# Editing an antibody against a Clostridium DUF4237 protein

The target is a DUF4237 domain-containing protein from Clostridium, possibly just one domain of it. The site is mostly loops, with a few strand and helix residues, and mixes charged and hydrophobic side chains.

Target sequence: MDLTKGNRPIKPLRVGEVIDRFGRETGNYVSLKYPTVTYEERALPYVKNPNAYHQYEIIKPILGVEYGEIAEAFGQCGGGIQYILPKSLKYYLENGYIREIFN

Starting antibody Fv: VH: EVQLVESGGGLVQPGGSLRLSCAASGFTISNYYIHWVRKAPGKGLEWVARIDPSFGSTRYADSVKGRFTISADTSKNTAYLQMNSLRAEDTAVYYCSRSEIDGPGVFDYWGQGTLVTVSS VL: DIQMTQSPSSLSASVGDRVTITCRASQDDVGEVAWYQEKPGKAPKLLIYSTDTLESGVPSRFSGSRSGTDFTLTISSLQPEDFATYYCQQGDLYSYTFGQGTKVEIK

The predicted pose of the binder on its target:
Amino acid sequence: MDLTKGNRPIKPLRVGEVIDRFGRETGNYVSLKYPTVTYEERALPYVKNPNAYHQYEIIKPILGVEYGEIAEAFGQCGGGIQYILPKSLKYYLENGYIREIFN
Amino acid sequence: EVQLVESGGGLVQPGGSLRLSCAASGFTISNYYIHWVRKAPGKGLEWVARIDPSFGSTRYADSVKGRFTISADTSKNTAYLQMNSLRAEDTAVYYCSRSEIDGPGVFDYWGQGTLVTVSS
Amino acid sequence: DIQMTQSPSSLSASVGDRVTITCRASQDDVGEVAWYQEKPGKAPKLLIYSTDTLESGVPSRFSGSRSGTDFTLTISSLQPEDFATYYCQQGDLYSYTFGQGTKVEIK
């Protein structure tokens, strides 16, 4: 998939898939837990904080999810696959689309 | 300090064109969505367009799609709105604003606005 | 696109009053809502994002809540500086829509 310009491709996230992120519920960018995406491959603008790590299981399908390879940014290598939800994590939690998984 | 400064507004005839600029300082536009939002006389706020300057993706309100083009020059830390085929209903104060990528879709900083008047 | 229908269009209130403004989304899948304050000659100012989170520096008399597709901005004790026009706004990945505005006037 060529993501150099214009529109990102769209796919659903399916029931049973696990997503994760470093960040607050007010955001909408996630990675799939499998395969594992490292912090550096996510190219985030903030310092790695283990307490900001969250993972969620998909309970209802999430449609309209854009995805693409993460570019190098913020001194990080990038290269993972980001998934961009149409709504915030908070929305999907509150409406039963996802549930947080704790270790 | 975060600032957004719009320029390029003015009087233009229907069917004409105008280009607005949004100069940003205190932050790097490639890390944010940059938006144009307008307020017509006697009306409320209307979102117009969005750009992700680093990726290049754009979105437009239906009312301007095909006539307006949002763009960015990250080397100048500036976004632009090219407005073509202008109509009387495009008369408004045009604000530049930003929202966080990977954050809530809200406009945390706004410029002072630039007035566009479309009149014969 | 999700339409946001704001009510009332205007209201008159006295200092100290509790003021409630409502926005209703046209679709059940609406996400989170923000609220803005606009004063004459000034750009809008963000008050609340993610439905109920106060922006930094915003007085605690402002609050936001949600019931289904109804979103509410409440000012618990109106102050002189709160006479302004208020807008709700939703934003998803694809579009951003504002309510029509509610003008809060002194009296």

Numbering runs sequentially along each chain. Antibody residues are marked heavy or light, and unmarked ones belong to the target. All structures and binding changes here are computed predictions, not observations. Each mutant is built from and compared with the reference, the best design so far.

## 1. Heavy D102M

Suppose heavy position 102 goes from D to M. Would the antibody bind more poorly?

Result: Yes, far more poorly, by prediction. In CDR-H3, heavy D102 forms a salt bridge with R21, hydrogen-bonds to the N28 and Y29 backbone, and rests against Y29. Methionine lacks the carboxylate for those polar contacts, which may be why no reliable complex emerges.

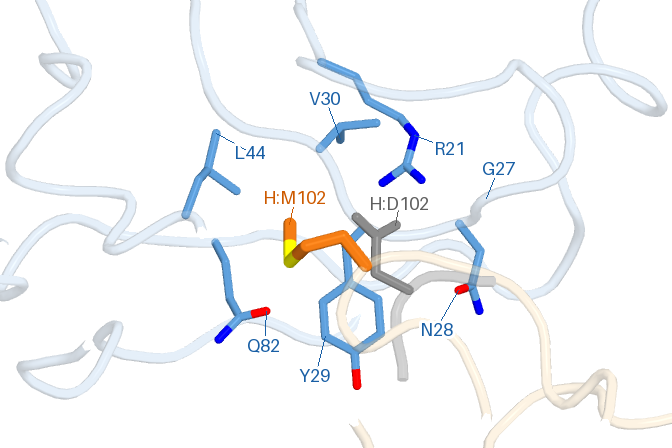
Heavy D102M near R21, N28 and Y29, with the old side chain gray, the new one orange and target residues blue. Here and below, any dashes link polar atoms that lie close in one sampled model; a bond that most other predictions lack is treated as absent in the text.

## 2. Heavy I101P

Does I to P at heavy position 101 undermine what the reference does well?

Result: Yes, predicted binding falls sharply. The isoleucine lies against Y29, while the mutant's placement is uncertain. Proline restricts the backbone and may distort the loop carrying heavy D102.

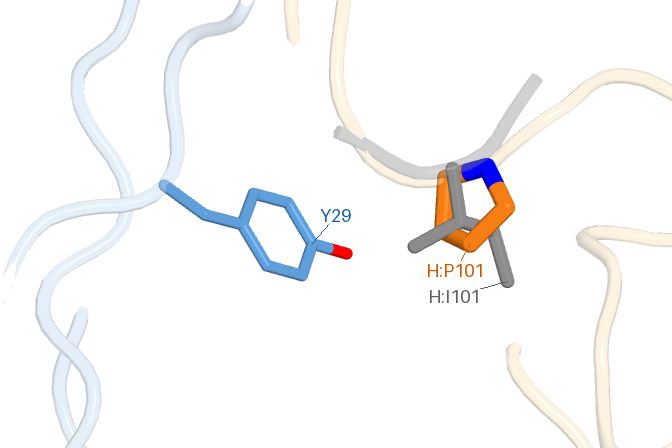
Heavy I101P beside Y29.

## 3. Light T53E

Should T to E at light position 53 count as a gain of binding?

Result: Yes, a gain is predicted. This CDR-L2 threonine has no lasting target contact, whereas the longer, negative glutamate forms a salt bridge with R24. Light Y49 also gains a hydrogen bond to R24, though light D29 loses its packing with K87. This mutant becomes the reference.

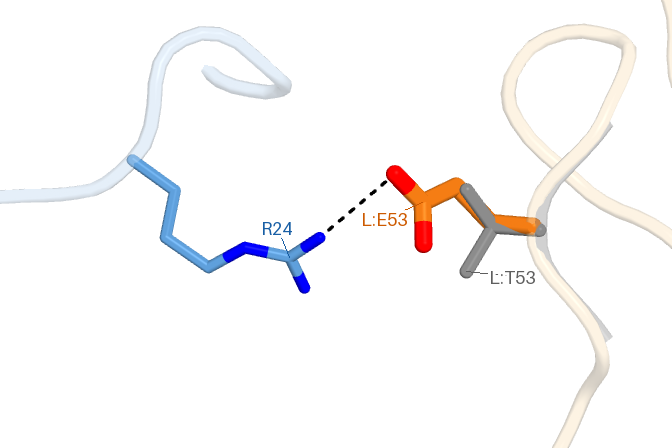
Light T53E beside R24.

## 4. Heavy I101L

Would I to L at heavy position 101 disrupt binding?

Result: No, modelled binding looks undisturbed. Leucine only grazes N28 and Y29, so the isoleucine's snug contact with Y29 seems dispensable. That fits a backbone explanation for the proline result. The reference stays.

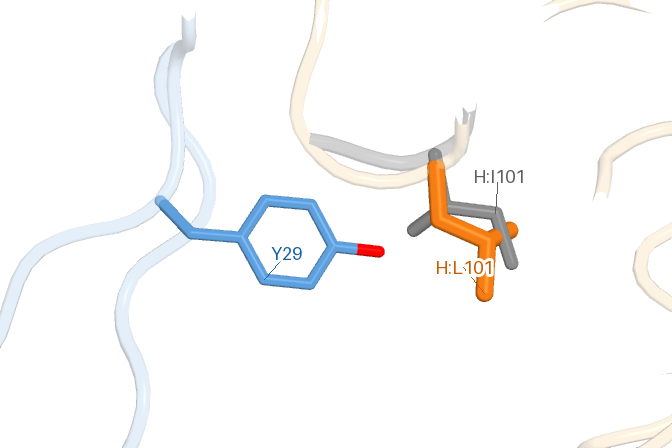
Heavy I101L beside Y29.

## 5. Light S50R

Suppose light position 50 carries R in place of S. Would this be a poorer binder?

Result: Yes, a much poorer one is predicted. The serine's backbone hydrogen-bonds to K90, and the mutant yields no dependable binding geometry. A long, positive arginine may fit badly near the lysine.

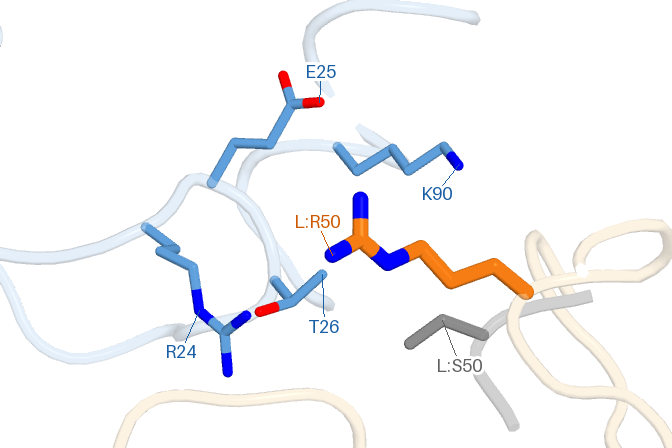
Light S50R among R24, T26 and K90.

## 6. Light S50D

Does S to D at light position 50 undermine the reference?

Result: Yes, severely, in the prediction. Aspartate loses the K90 bond and just brushes T26. Light Y49 and light E53 both release R24, while light Y94 gains contact with E66. With either charge faring badly, this spot probably needs something small and neutral.

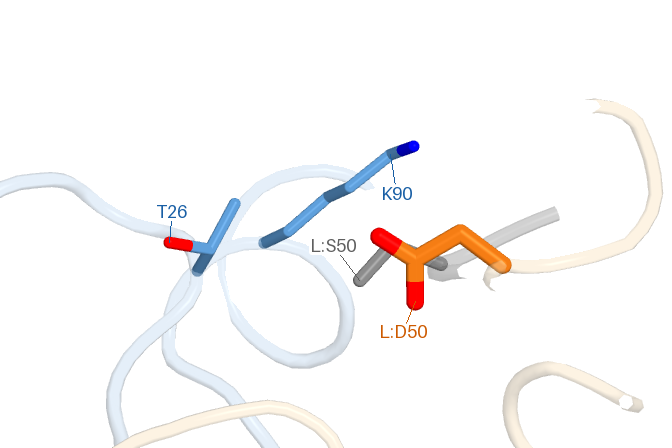
Light S50D near T26 and K90.

## 7. Heavy D52E and I101L

Do D to E at heavy position 52 and I to L at heavy position 101 together gain binding?

Result: Yes, the pair is predicted to gain. In CDR-H2, glutamate keeps the aspartate's salt bridge with R8, while leucine trades Y29 for F74. Leucine alone was neutral, which points toward the glutamate's longer reach, but the edits may also cooperate. Both enter the reference.

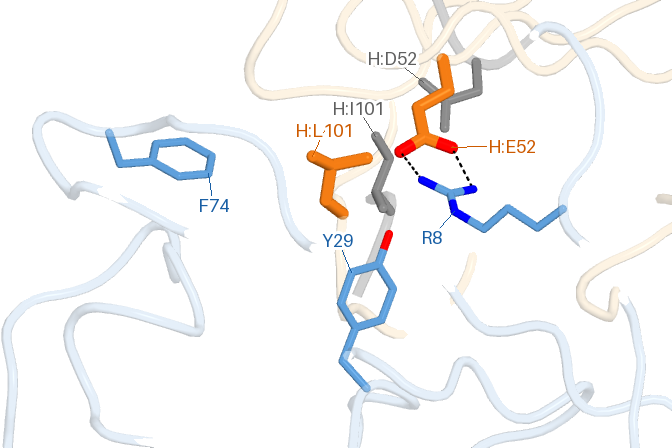
Heavy D52E and I101L with R8, Y29 and F74.

## 8. Heavy E52Q

Would E to Q at heavy position 52 disrupt binding?

Result: Yes, predicted binding weakens. The R8 salt bridge disappears with nothing steady in its place, and heavy F55 loses contact with N7. Glutamine is about the size of glutamate, so the missing charge is the likely cause.

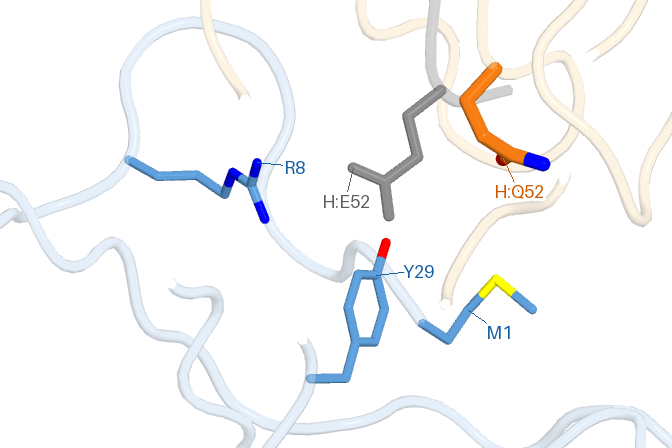
Heavy E52Q near R8 and Y29.

## 9. Heavy D102Y

Suppose heavy position 102 changes from D to Y. Would binding be poorer?

Result: Yes, it is expected to be far poorer, and the complex cannot be modelled with confidence. Tyrosine can hydrogen-bond, but its bulky, uncharged ring is an unlikely substitute for a carboxylate held between R21 and the target backbone.

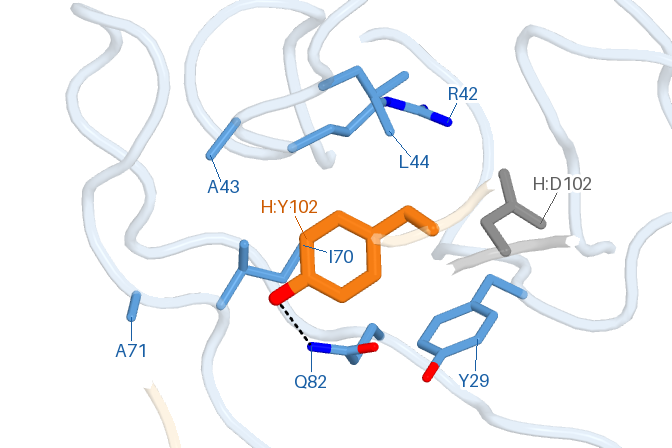
Heavy D102Y near Y29, L44 and Q82.

## 10. Heavy D102E

Does D to E at heavy position 102 undermine the reference?

Result: Yes, the predicted loss is large. Glutamate still lies against Y29 and hydrogen-bonds to Q82 and, through a backbone contact, to R21. But the salt bridge and the N28 and Y29 backbone bonds are gone, as is heavy R59's hydrogen bond to N7. Charge alone seems insufficient: one extra carbon probably misplaces the carboxylate.

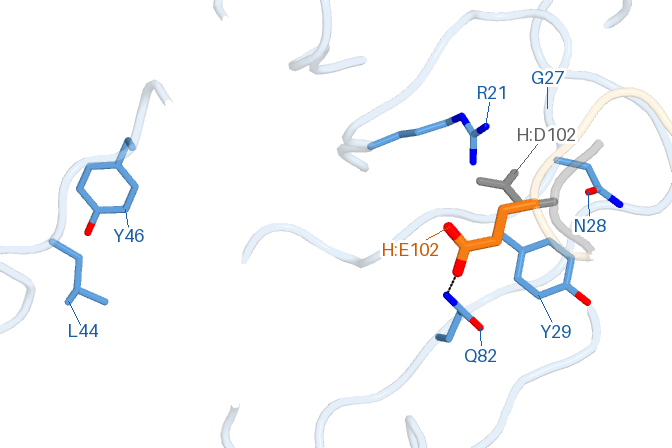
Heavy D102E among R21, N28, Y29 and Q82.

## 11. Heavy D102F

Should D to F at heavy position 102 be considered a gain of binding?

Result: No, it loses heavily in the prediction and finds no trustworthy bound arrangement. Phenylalanine might stack with Y29, but its ring offers none of the aspartate's polar bonds.

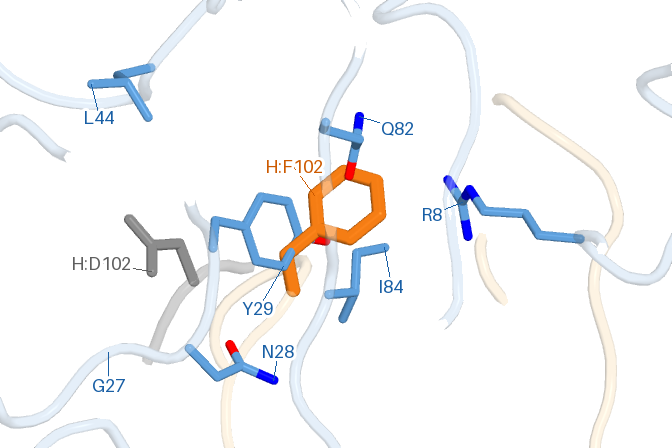
Heavy D102F laid onto the earlier design's pose, near N28, Y29 and L44.

## 12. Light D29F

Would D to F at light position 29 disrupt binding?

Result: Yes, predicted binding is badly disrupted. This CDR-L1 aspartate makes a backbone hydrogen bond with K87, and the mutant has no convincing docked structure. The contact itself does not explain the loss, though a bulky, uncharged ring may unsettle the loop beside the lysine.

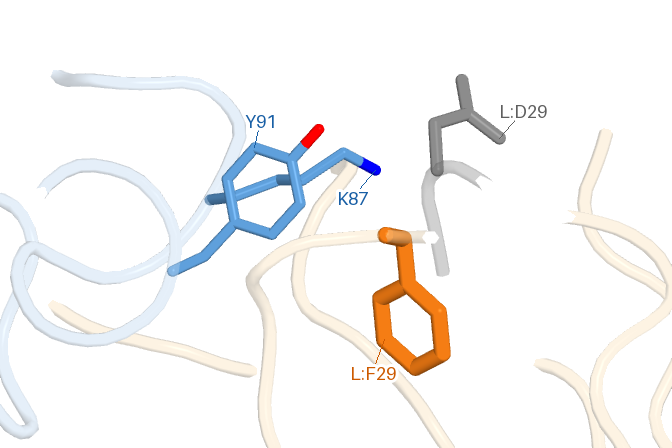
Light D29F laid onto the earlier design's pose, near K87 and Y91.

## 13. Light Y94L

Suppose Y becomes L at light position 94. Would the antibody be a poorer binder?

Result: Yes, a poorer one is predicted. In CDR-L3, the tyrosine sits against P86 and hydrogen-bonds to the G64 backbone. Leucine, shorter and without a hydroxyl, does neither. Light L93 also loses touch with E66, and heavy F55 with N7.

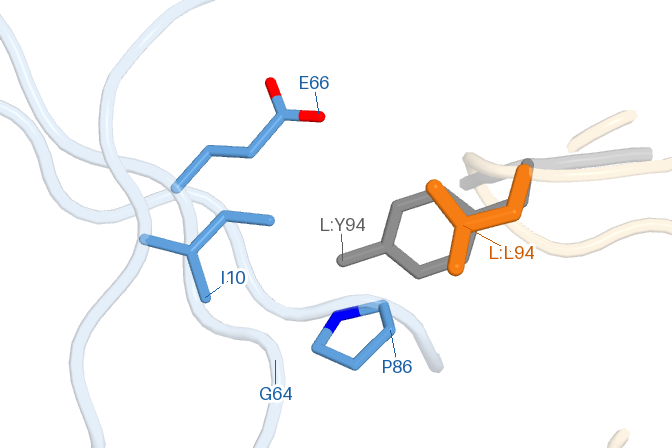
Light Y94L near G64, E66 and P86.

## 14. Heavy G105F

Does G to F at heavy position 105 undermine the reference's strengths?

Result: No, it is predicted to build on them. This CDR-H3 glycine has no steady target contact, while phenylalanine settles against N28 and K87, probably filling unused space. Light D29 packs with K87 again. Light E32 swaps its K90 salt bridge for a hydrogen bond to S88 and escapes the like charge of E94, while heavy R59 loses its N7 bond. This mutant becomes the reference.

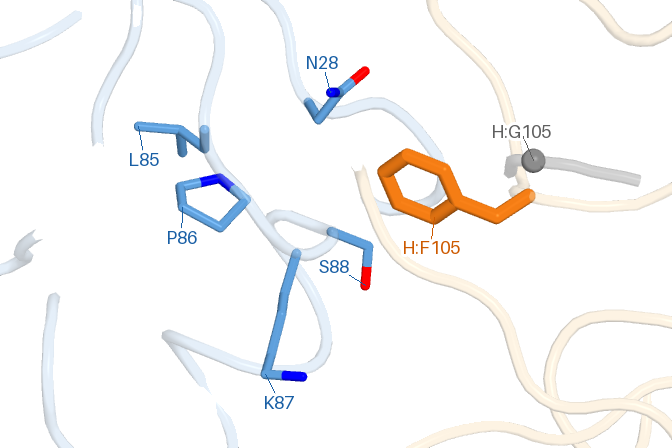
Heavy G105F beside N28, K87 and S88.

## 15. Light D29E and Y49I

Do D to E at light position 29 and Y to I at light position 49 together gain binding?

Result: No, predicted binding is neutral. Glutamate lies against K87 and Y91 but drops the backbone bond to K87. The framework tyrosine, by now only skimming R24, gives way to an isoleucine with no stable contact, and light D52 loses a salt bridge with K90. The edits' separate effects are unknown, and neither is kept.

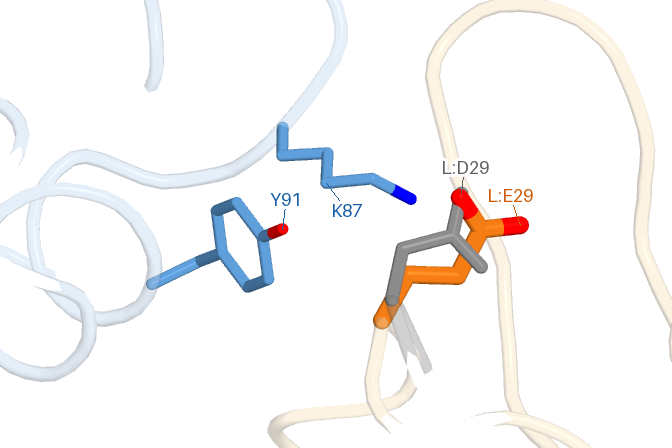
Light D29E beside K87 and Y91.

## 16. Light D92N

Would D to N at light position 92 disrupt binding?

Result: No, computed binding looks undisturbed. The aspartate's salt bridge with K87 gives way to faint contact with P86 and K87, and light D29 loses its K87 packing. Light E32 leaves S88 and returns near E94, regaining a K90 salt bridge that may compensate. The reference stays.

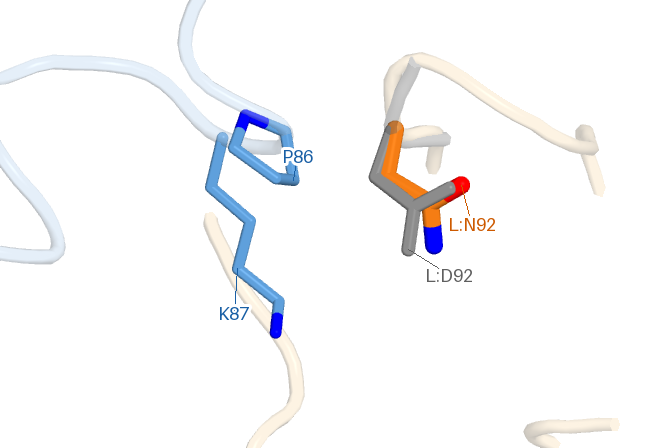
Light D92N beside P86 and K87.

## What this target wants

The best design is mutant 14, carrying light T53E and heavy D52E, I101L and G105F. It is predicted to bind far better than the start, with a confidently modelled interface.

Final sequence: VH: EVQLVESGGGLVQPGGSLRLSCAASGFTISNYYIHWVRKAPGKGLEWVARIEPSFGSTRYADSVKGRFTISADTSKNTAYLQMNSLRAEDTAVYYCSRSELDGPFVFDYWGQGTLVTVSS VL: DIQMTQSPSSLSASVGDRVTITCRASQDDVGEVAWYQEKPGKAPKLLIYSTDELESGVPSRFSGSRSGTDFTLTISSLQPEDFATYYCQQGDLYSYTFGQGTKVEIK

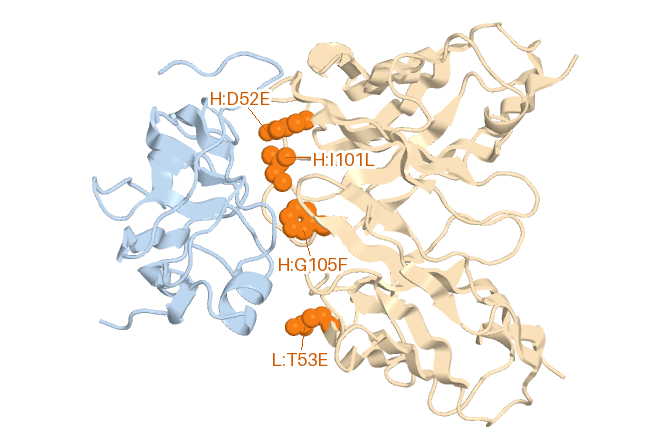
The final complex, with the target pale blue, the antibody pale orange and side chains that differ from the start as orange spheres.

The predictions favor acidic side chains facing the target's arginines: heavy D102 at R21, heavy E52 at R8 and light E53 at R24. Heavy 102 is especially strict, since even glutamate fares far worse than aspartate. The lysine salt bridges look more negotiable, as light 92 accepts asparagine.

They also favor aromatic rings in the right places: heavy F105 against N28 and K87, and light Y94 against P86 with a hydrogen bond to G64. Heavy F55 and light L93 add packing, though neither was varied.

Heavy 101 accepts isoleucine or leucine, and light 50 does best as serine. The predictions argue against proline at heavy 101, either charge at light 50, phenylalanine at light 29 and removing the charge at heavy 52.